Designing a nanobody against a ketosteroid isomerase-like protein

The target was a ketosteroid isomerase-like protein from Actinomycetota.

Target sequence: MSATAPSLTDEQIFKATRDCIAAWNSLDVEATLATYTDDVVYNDPKTRGRIVGKDDLRRYLTKFFKVWDMQFTVVEEHRLAGQDAQLCMWDCRITHRAGGETITVSGMDICGVRGNQLCRDEAFMDTLPLEPLIAAQR

Starting nanobody, numbered sequentially along the chain: QVQLVESGGGLVQPRGSLRLSCAASGFPTIVSIMSWYRQAPGKEREMVSTILSDGGAANYSDSVKGRFTISRDNAKNTVYLHMNSLKPEDTAVYYCNAINLYGHPWGQGTQVTVSS

Predicted structure:
Amino acid sequence: MSATAPSLTDEQIFKATRDCIAAWNSLDVEATLATYTDDVVYNDPKTRGRIVGKDDLRRYLTKFFKVWDMQFTVVEEHRLAGQDAQLCMWDCRITHRAGGETITVSGMDICGVRGNQLCRDEAFMDTLPLEPLIAAQR
Amino acid sequence: QVQLVESGGGLVQPRGSLRLSCAASGFPTIVSIMSWYRQAPGKEREMVSTILSDGGAANYSDSVKGRFTISRDNAKNTVYLHMNSLKPEDTAVYYCNAINLYGHPWGQGTQVTVSS
Repeated sequence: MSATAPSLTDEQIFKATRDCIAAWNSLDVEATLATYTDDVVYNDPKTRGRIVGKDDLRRYLTKFFKVWDMQFTVVEEHRLAGQDAQLCMWDCRITHRAGGETITVSGMDICGVRGNQLCRDEAFMDTLPLEPLIAAQR
Repeated sequence: QVQLVESGGGLVQPRGSLRLSCAASGFPTIVSIMSWYRQAPGKEREMVSTILSDGGAANYSDSVKGRFTISRDNAKNTVYLHMNSLKPEDTAVYYCNAINLYGHPWGQGTQVTVSS
């Protein structure tokens, strides 16, 4: 096991994460899944816990991309010392796809990388700005 | 300025083979993800296969797994779909898609027809 010796360069870690962000911006479920390992661990504030593996993640993304149009812009990228991982800070323009205003939120992900894919993706953001948009659709 | 040009479609007999090509040009950075999709008459566009820029992590839909192979030649900026053991249900327009941070354009499509 090489847990104490990272195997990827900063450029490789940043590229894997940017590929994933590009796929999210395309709103294409299968293209997005291609940027994750089969055993990915994913979470964001709306998952209420961790999603493990591509099958469960496909179900989540399918529902998520039907509701939200999201366009991420990378703001900062910070390699985590001693790990094949980074903290990626972003801005995101978000629109509810049924209609309504577009808002901009900021957030970050901790992204772990194996090979050229994300094996860990933890998103952190303030979801309070989304609540009025969600309530308007009920 | 950005272009994706598919080629290699045509009429083929069942159990035959075809190789589709998609040449990418005009991209300012390396293309992150290249994919093949298809759309049969009256059906929604569906994923066929996807490949990341360094050739790893190829994915396939269940309907084509074991019969189709995606590959990529970065020197030619081209992605291929090698289709073997073709069936009438593979009849569709096949589209190439490229994804990077700047956009996710589609090609015009190439018709594949497998005679029944």

All structures and binding outcomes described here were predicted by computation, and none was measured in an assay.

Design 1. The mutations were A57L/I99M/L101I, and predicted affinity for the target worsened greatly. In the starting binder, A57 of CDR2 lay against target Q117. In CDR3, I99 rested on target A22 and S26, and L101 on the helical residues R18, I21 and A22. The mutant yielded no reliable model of the complex. All three replacements were hydrophobic, which suggested that shape mattered as well as polarity.

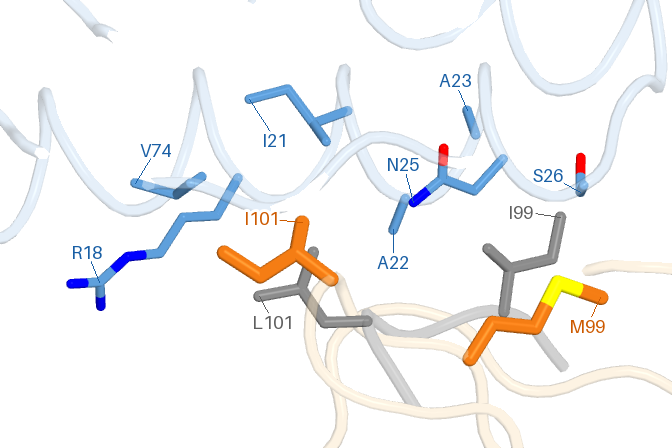
Binder mutations L101I and I99M near target R18, I21, A22 and S26, with old side chains in gray, new ones in orange and target residues in blue. Here and below, any dashes link polar atoms that lie close in one sampled model; some don't hold up in repeat predictions, and the text doesn't count them.

Design 2. I33N/L101N was predicted to bind far more loosely than the incumbent, still the starting sequence. The binder's I33, in CDR1, had covered target A23 and T35, while L101 occupied the patch around target I21. No dependable binding mode emerged. Asparagine is close to these residues in size but polar, and probably made a poor partner for such largely nonpolar surfaces.

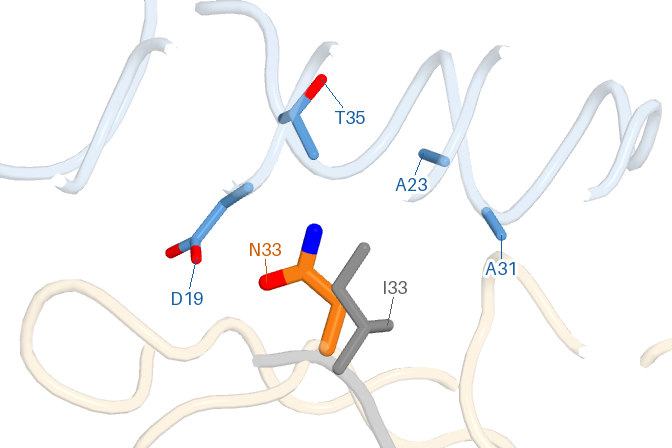
I33N, overlaid on the earlier design's pose, with target D19, A23, A31 and T35.

Design 3. Introduced into the binder, I30E/A57N improved the computed affinity. In CDR1, I30 had made no persistent contact, whereas the new glutamate just reached target K15, a complementary charge. N57 kept the alanine's contact with target Q117 and added a hydrogen bond to target N116. Elsewhere, binder H104 gained a hydrogen bond to the backbone of target N25, and binder D54 ceased to pack against target N116. The added polar contacts plausibly explained the gain, and both mutations were carried forward.

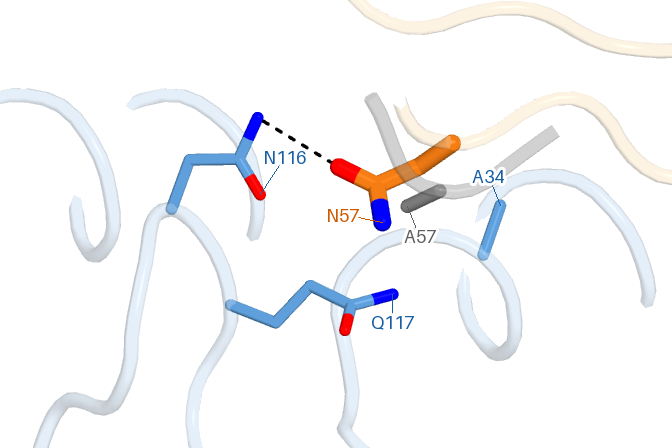
A57N beside target A34, N116 and Q117.

Design 4. The effect of S32R/N57D/H104R was a steep fall in predicted affinity. Binder S32, in CDR1, had nestled against target D19 and hydrogen-bonded to it, N57 had bonded to target N116, and H104 had engaged target N25 and S26. The mutant could not be placed on the target with confidence. Arginine might have paired with target D19, but its length and the nearby target K15 and R18 may have counted against it. The other two mutations could equally have contributed.

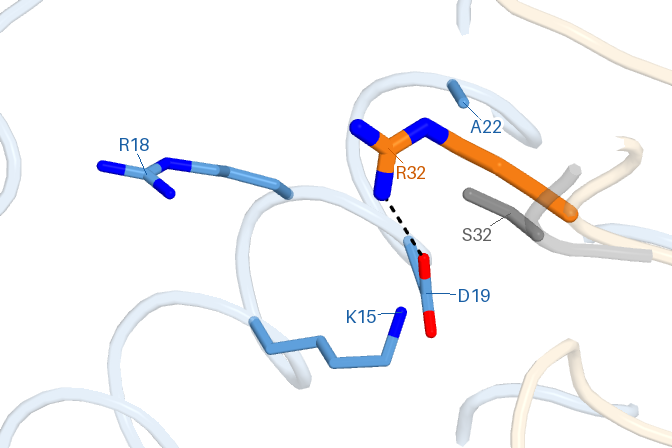
S32R among target K15, R18, D19 and A22.

Design 5. With S32L/L52N/N100M, modelled affinity worsened sharply. Binder L32 spread across target K15, R18 and D19 but could not make the serine's hydrogen bond. In CDR2, N52 gave up the leucine's contact with target A34 and only grazed D19 and N116. M100, like the asparagine before it, scarcely met target A22. Binder I33 shifted from target T35 toward D19, and binder S53 switched its hydrogen bond from target K15 to D19. The broader contact at position 32 apparently did not repay these losses.

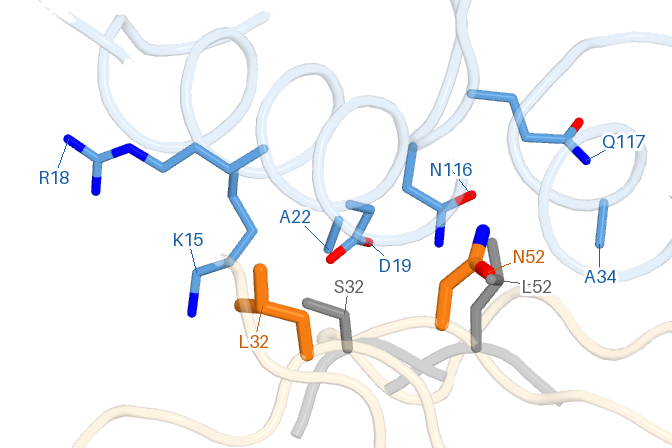
S32L and L52N with target K15, R18, D19, A34 and N116.

Design 6. L52D/I99L/L101F was expected to bind much more weakly than the incumbent, and gave no trustworthy pose. It put a charge where binder L52 had lain on the methyl group of target A34. It also altered the branching of binder residue 99, over target A22 and S26, and set an aromatic ring in place of L101. Either an ill-placed charge or a poorer CDR3 fit could have accounted for the result.

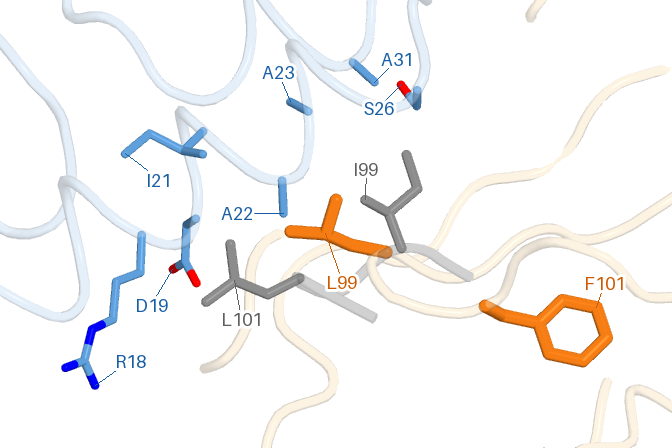
I99L and L101F, superimposed on the earlier design's pose, near target R18, I21, A22 and S26.

Design 7. Introducing E30R/S53A/N57K left the predicted affinity about the same. None of the new residues touched the target consistently, so the binder's light contact from position 30 to target K15, the S53 hydrogen bond to that lysine and the N57 contacts with target N116 and Q117 all disappeared. Binder H104 also lost its bond to target N25. In possible compensation, binder L52 reached target T35, and binder D54 formed a salt bridge with target K15, though close to the like-charged D19. The incumbent was retained.

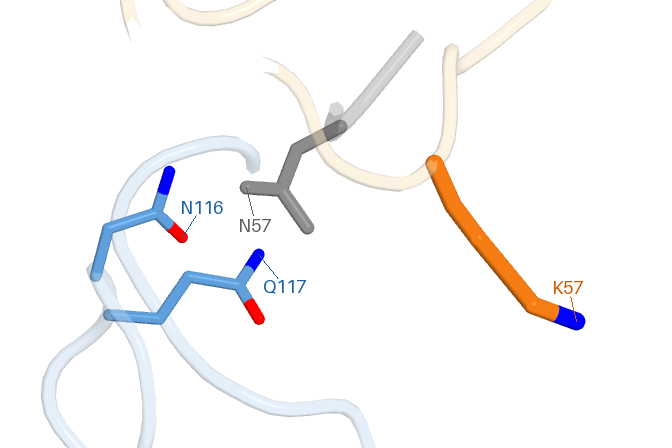
N57K next to target N116 and Q117.

Design 8. The effect of I33A/L101G was to lower computed affinity drastically. In the incumbent, I33 lay across target A23, A31 and T35, and L101 across target R18, I21 and A22. The mutations cut the first side chain to a methyl group and removed the second, and no credible complex was obtained. Small target residues such as alanine leave room that a partner must fill, and the truncated binder probably could not fill it.

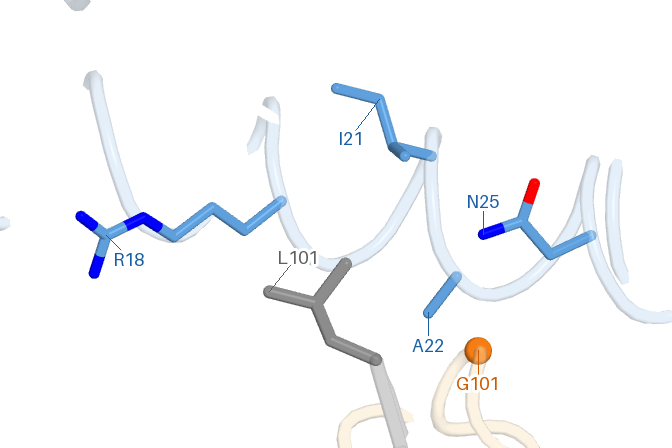
L101G, laid over the earlier design's pose, with target R18, I21, A22 and N25.

Design 9. For E30D/I33E/L52A, predicted affinity again worsened greatly, and the binding mode was left undetermined. The binder's acid near target K15 was shortened, as was the leucine on target A34. A glutamate replaced binder I33 over target A23, A31 and T35. Burying a carboxylate there, near the acidic target D19, would be expected to be costly, although its effect was not separated from the others.

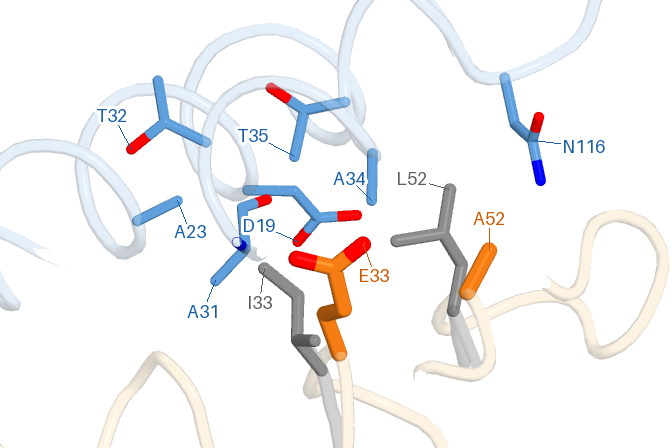
I33E and L52A, placed on the earlier design's pose, near target D19, A23, A31, A34 and T35.

Design 10. I33T/N57D/L101G was predicted to be a far looser binder than the incumbent, with no reliable pose. Threonine preserved the branching of binder I33 but was smaller and more polar. Aspartate lacked the amide donor that binder N57 could offer target N116, and glycine again left nothing to cover target I21 and A22. As in designs 2 and 8, disturbing both hydrophobic contacts was the likeliest explanation.

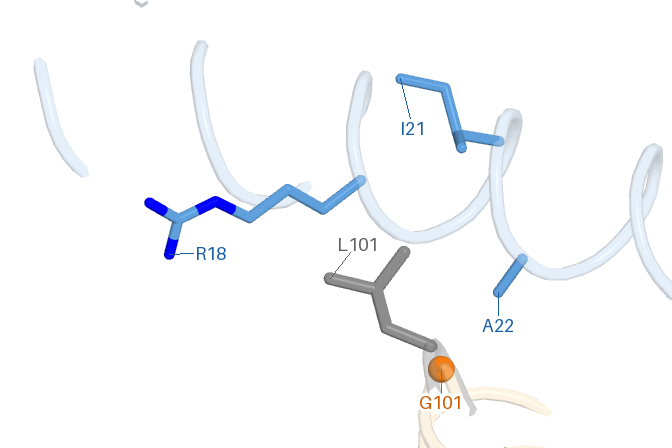
L101G, set on the earlier design's pose, beside target R18, I21 and A22.

Design 11. Once introduced, S32G/L52M/N57S compromised the modelled affinity. Binder G32 lost the serine's hold on target D19. M52 reached further than leucine, touching target A34, T35 and N116, while S57 kept a hydrogen bond to target N116 but lost Q117. Binder S53 formed new hydrogen bonds to target D19, and binder I33 moved toward that residue and away from target A23 and T35. The weakened CDR1 contacts may have outweighed the methionine's wider reach.

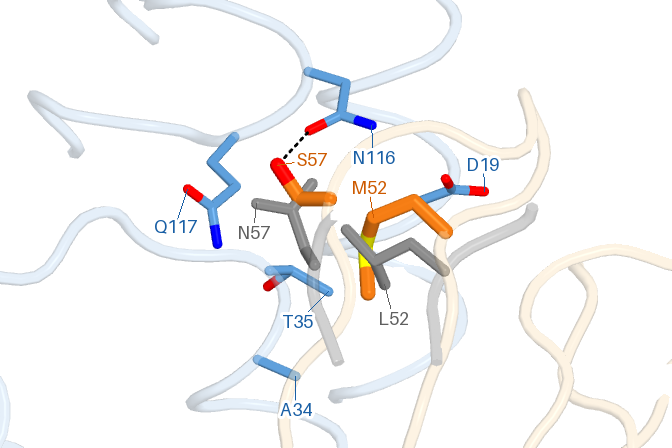
L52M and N57S with target D19, A34, T35, N116 and Q117.

Design 12. The effect of D54S/G103S/H104S was to raise predicted affinity. In CDR2, S54 kept the aspartate's hydrogen bond to target N116 and also fitted against it, while removing a charge from the vicinity of target D19. In CDR3, position 103 made no lasting contact before or after. S104 still touched target S26 but lost the histidine's bond to target N25, which now bonded to the backbone of binder L101. Binder L52 gained contact with target T35. Smaller side chains may have allowed closer seating, and this design became the incumbent.

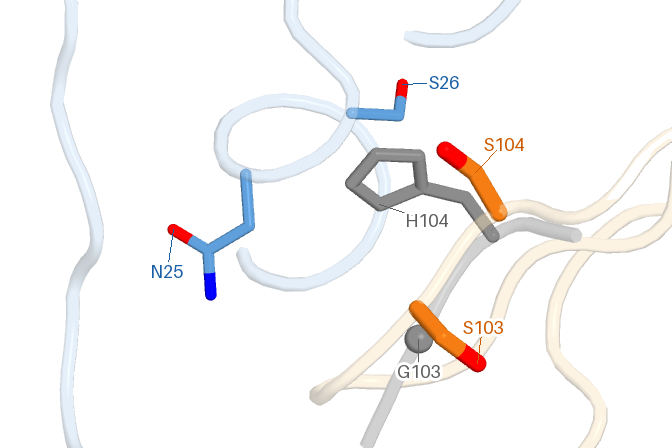
H104S and G103S near target N25 and S26.

Design 13. With N57Y/N59W, both in CDR2, computed affinity worsened. Binder N57 had been hydrogen-bonding to target N116 and Q117. The tyrosine instead lay against target A34 and Q117 and bonded to target K54. Binder N59 had rested on target A34, whereas the tryptophan merely brushed the target's E30, and binder S104 lost contact with target S26. The two large rings seemed to suit this edge less well than the compact amides.

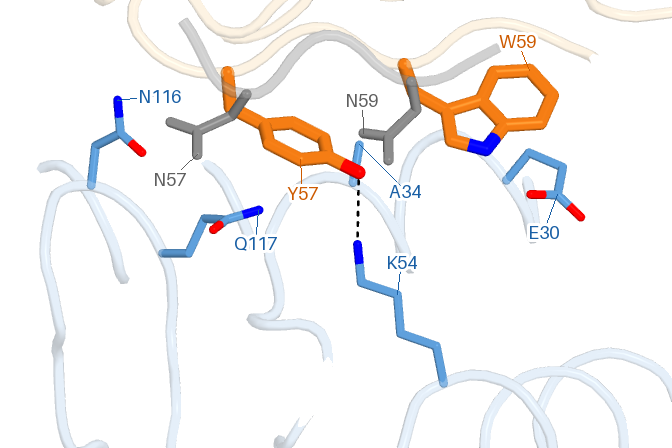
N57Y and N59W among target E30, A34, K54, N116 and Q117.

Design 14. S53I/G56S/N100T was predicted to bind more tightly than the incumbent. None of the new side chains made a substantial contact: I53 forfeited the serine's hydrogen bond to target K15, S56 stayed clear of the target as the glycine had, and T100 only skimmed target A22, as the asparagine had. Binder L52 moved from target A34 to D19, binder N57 lost its bond to target Q117, and binder S104 left target S26. These contacts did not explain the gain. All three mutations were carried forward.

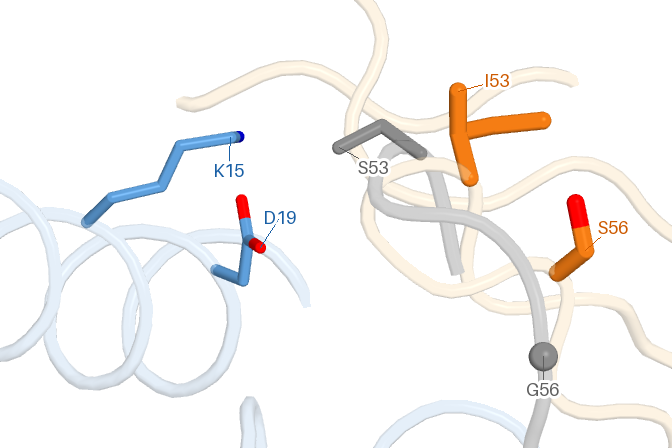
S53I and G56S with target K15 and D19.

Design 15. Introduced together, S32G/S54G/G55S severely reduced the expected affinity. Binder G32 lost the hydrogen bond to target D19 and only grazed K15 and D19. G54 still bonded to target N116, through its backbone, and position 55 remained marginal to that residue. Binder I33 regained target T35, but three further interactions vanished: the salt bridge that binder E30 had by then formed with target K15, and the bonds from binder N57 and L101 to target N116 and N25. Moving glycines may have altered the loops enough to disturb this wider network.

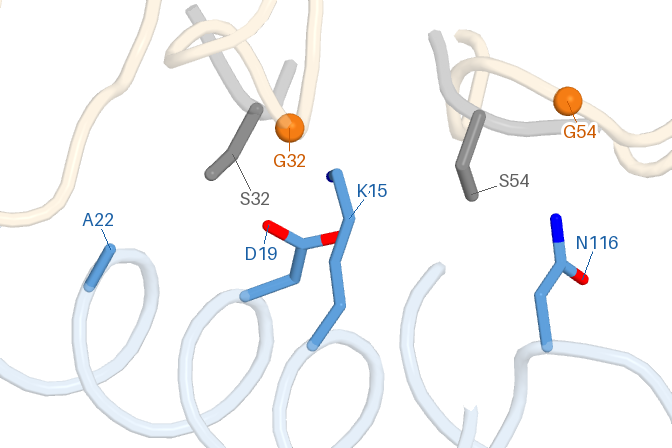
S32G and S54G near target K15, D19, A22 and N116.

Design 16. The effect of I33W/L52Y/I99L was a large drop in predicted affinity. In the incumbent, I33 sat on target A23 and A31, L52 on target D19 and T35, and I99 on target A22 and S26. No convincing complex was found for the mutant. The aromatic rings were plausibly too bulky for sites fitted by aliphatic chains, although I99L, also present in design 6, may have shared the blame.

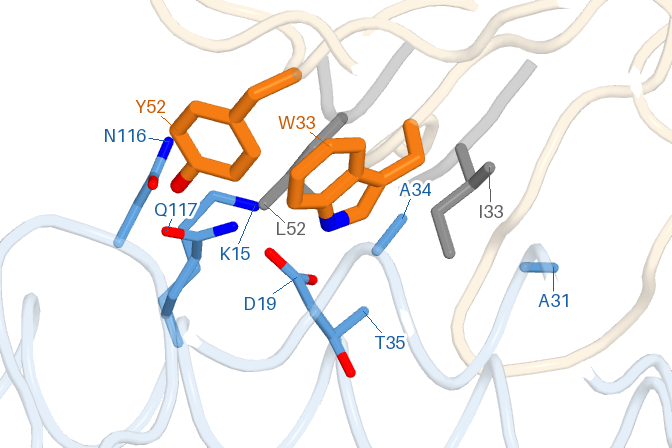
I33W and L52Y among target D19, A31, A34, T35 and N116.

The best design overall was design 14, which carried I30E/S53I/D54S/G56S/A57N/N100T/G103S/H104S. It had a confidently modelled interface and was predicted to bind far better than the starting nanobody.

Final sequence: QVQLVESGGGLVQPRGSLRLSCAASGFPTEVSIMSWYRQAPGKEREMVSTILISGSNANYSDSVKGRFTISRDNAKNTVYLHMNSLKPEDTAVYYCNAITLYSSPWGQGTQVTVSS

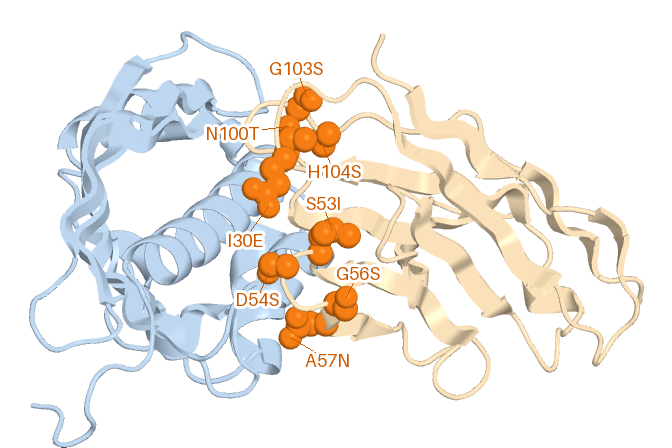
The final complex, with the target in pale blue, the binder in pale orange and the side chains that differ from the start as orange spheres.

The predictions favored a binder that covered the target's helical surface with medium-sized aliphatic side chains: I33 on target A23 and A31, L52 on target D19 and T35, I99 on target A22 and S26, and L101 on target I21 and A22. Every design that changed one of these fared worse, although no mutation was tested alone. In the framework, binder Y37 hydrogen-bonded to target D28 and binder M47 lay against the target's E30, and neither was varied.

Around this core, the predictions favored compact polar residues. Binder S32 supplied a hydrogen bond to target D19, and designs with arginine, leucine or glycine there all lost ground. Binder S54 and N57 bonded to target N116, and the backbone of L101 to target N25. The binder's E30 paired with target K15, although design 7 suggested that the contacts at binder positions 30 and 57 could be traded for others. The changes to avoid, on this computed evidence, were truncating the aliphatic core, making it polar or charged, removing the hydroxyl at binder position 32, and crowding the interface with new aromatic rings.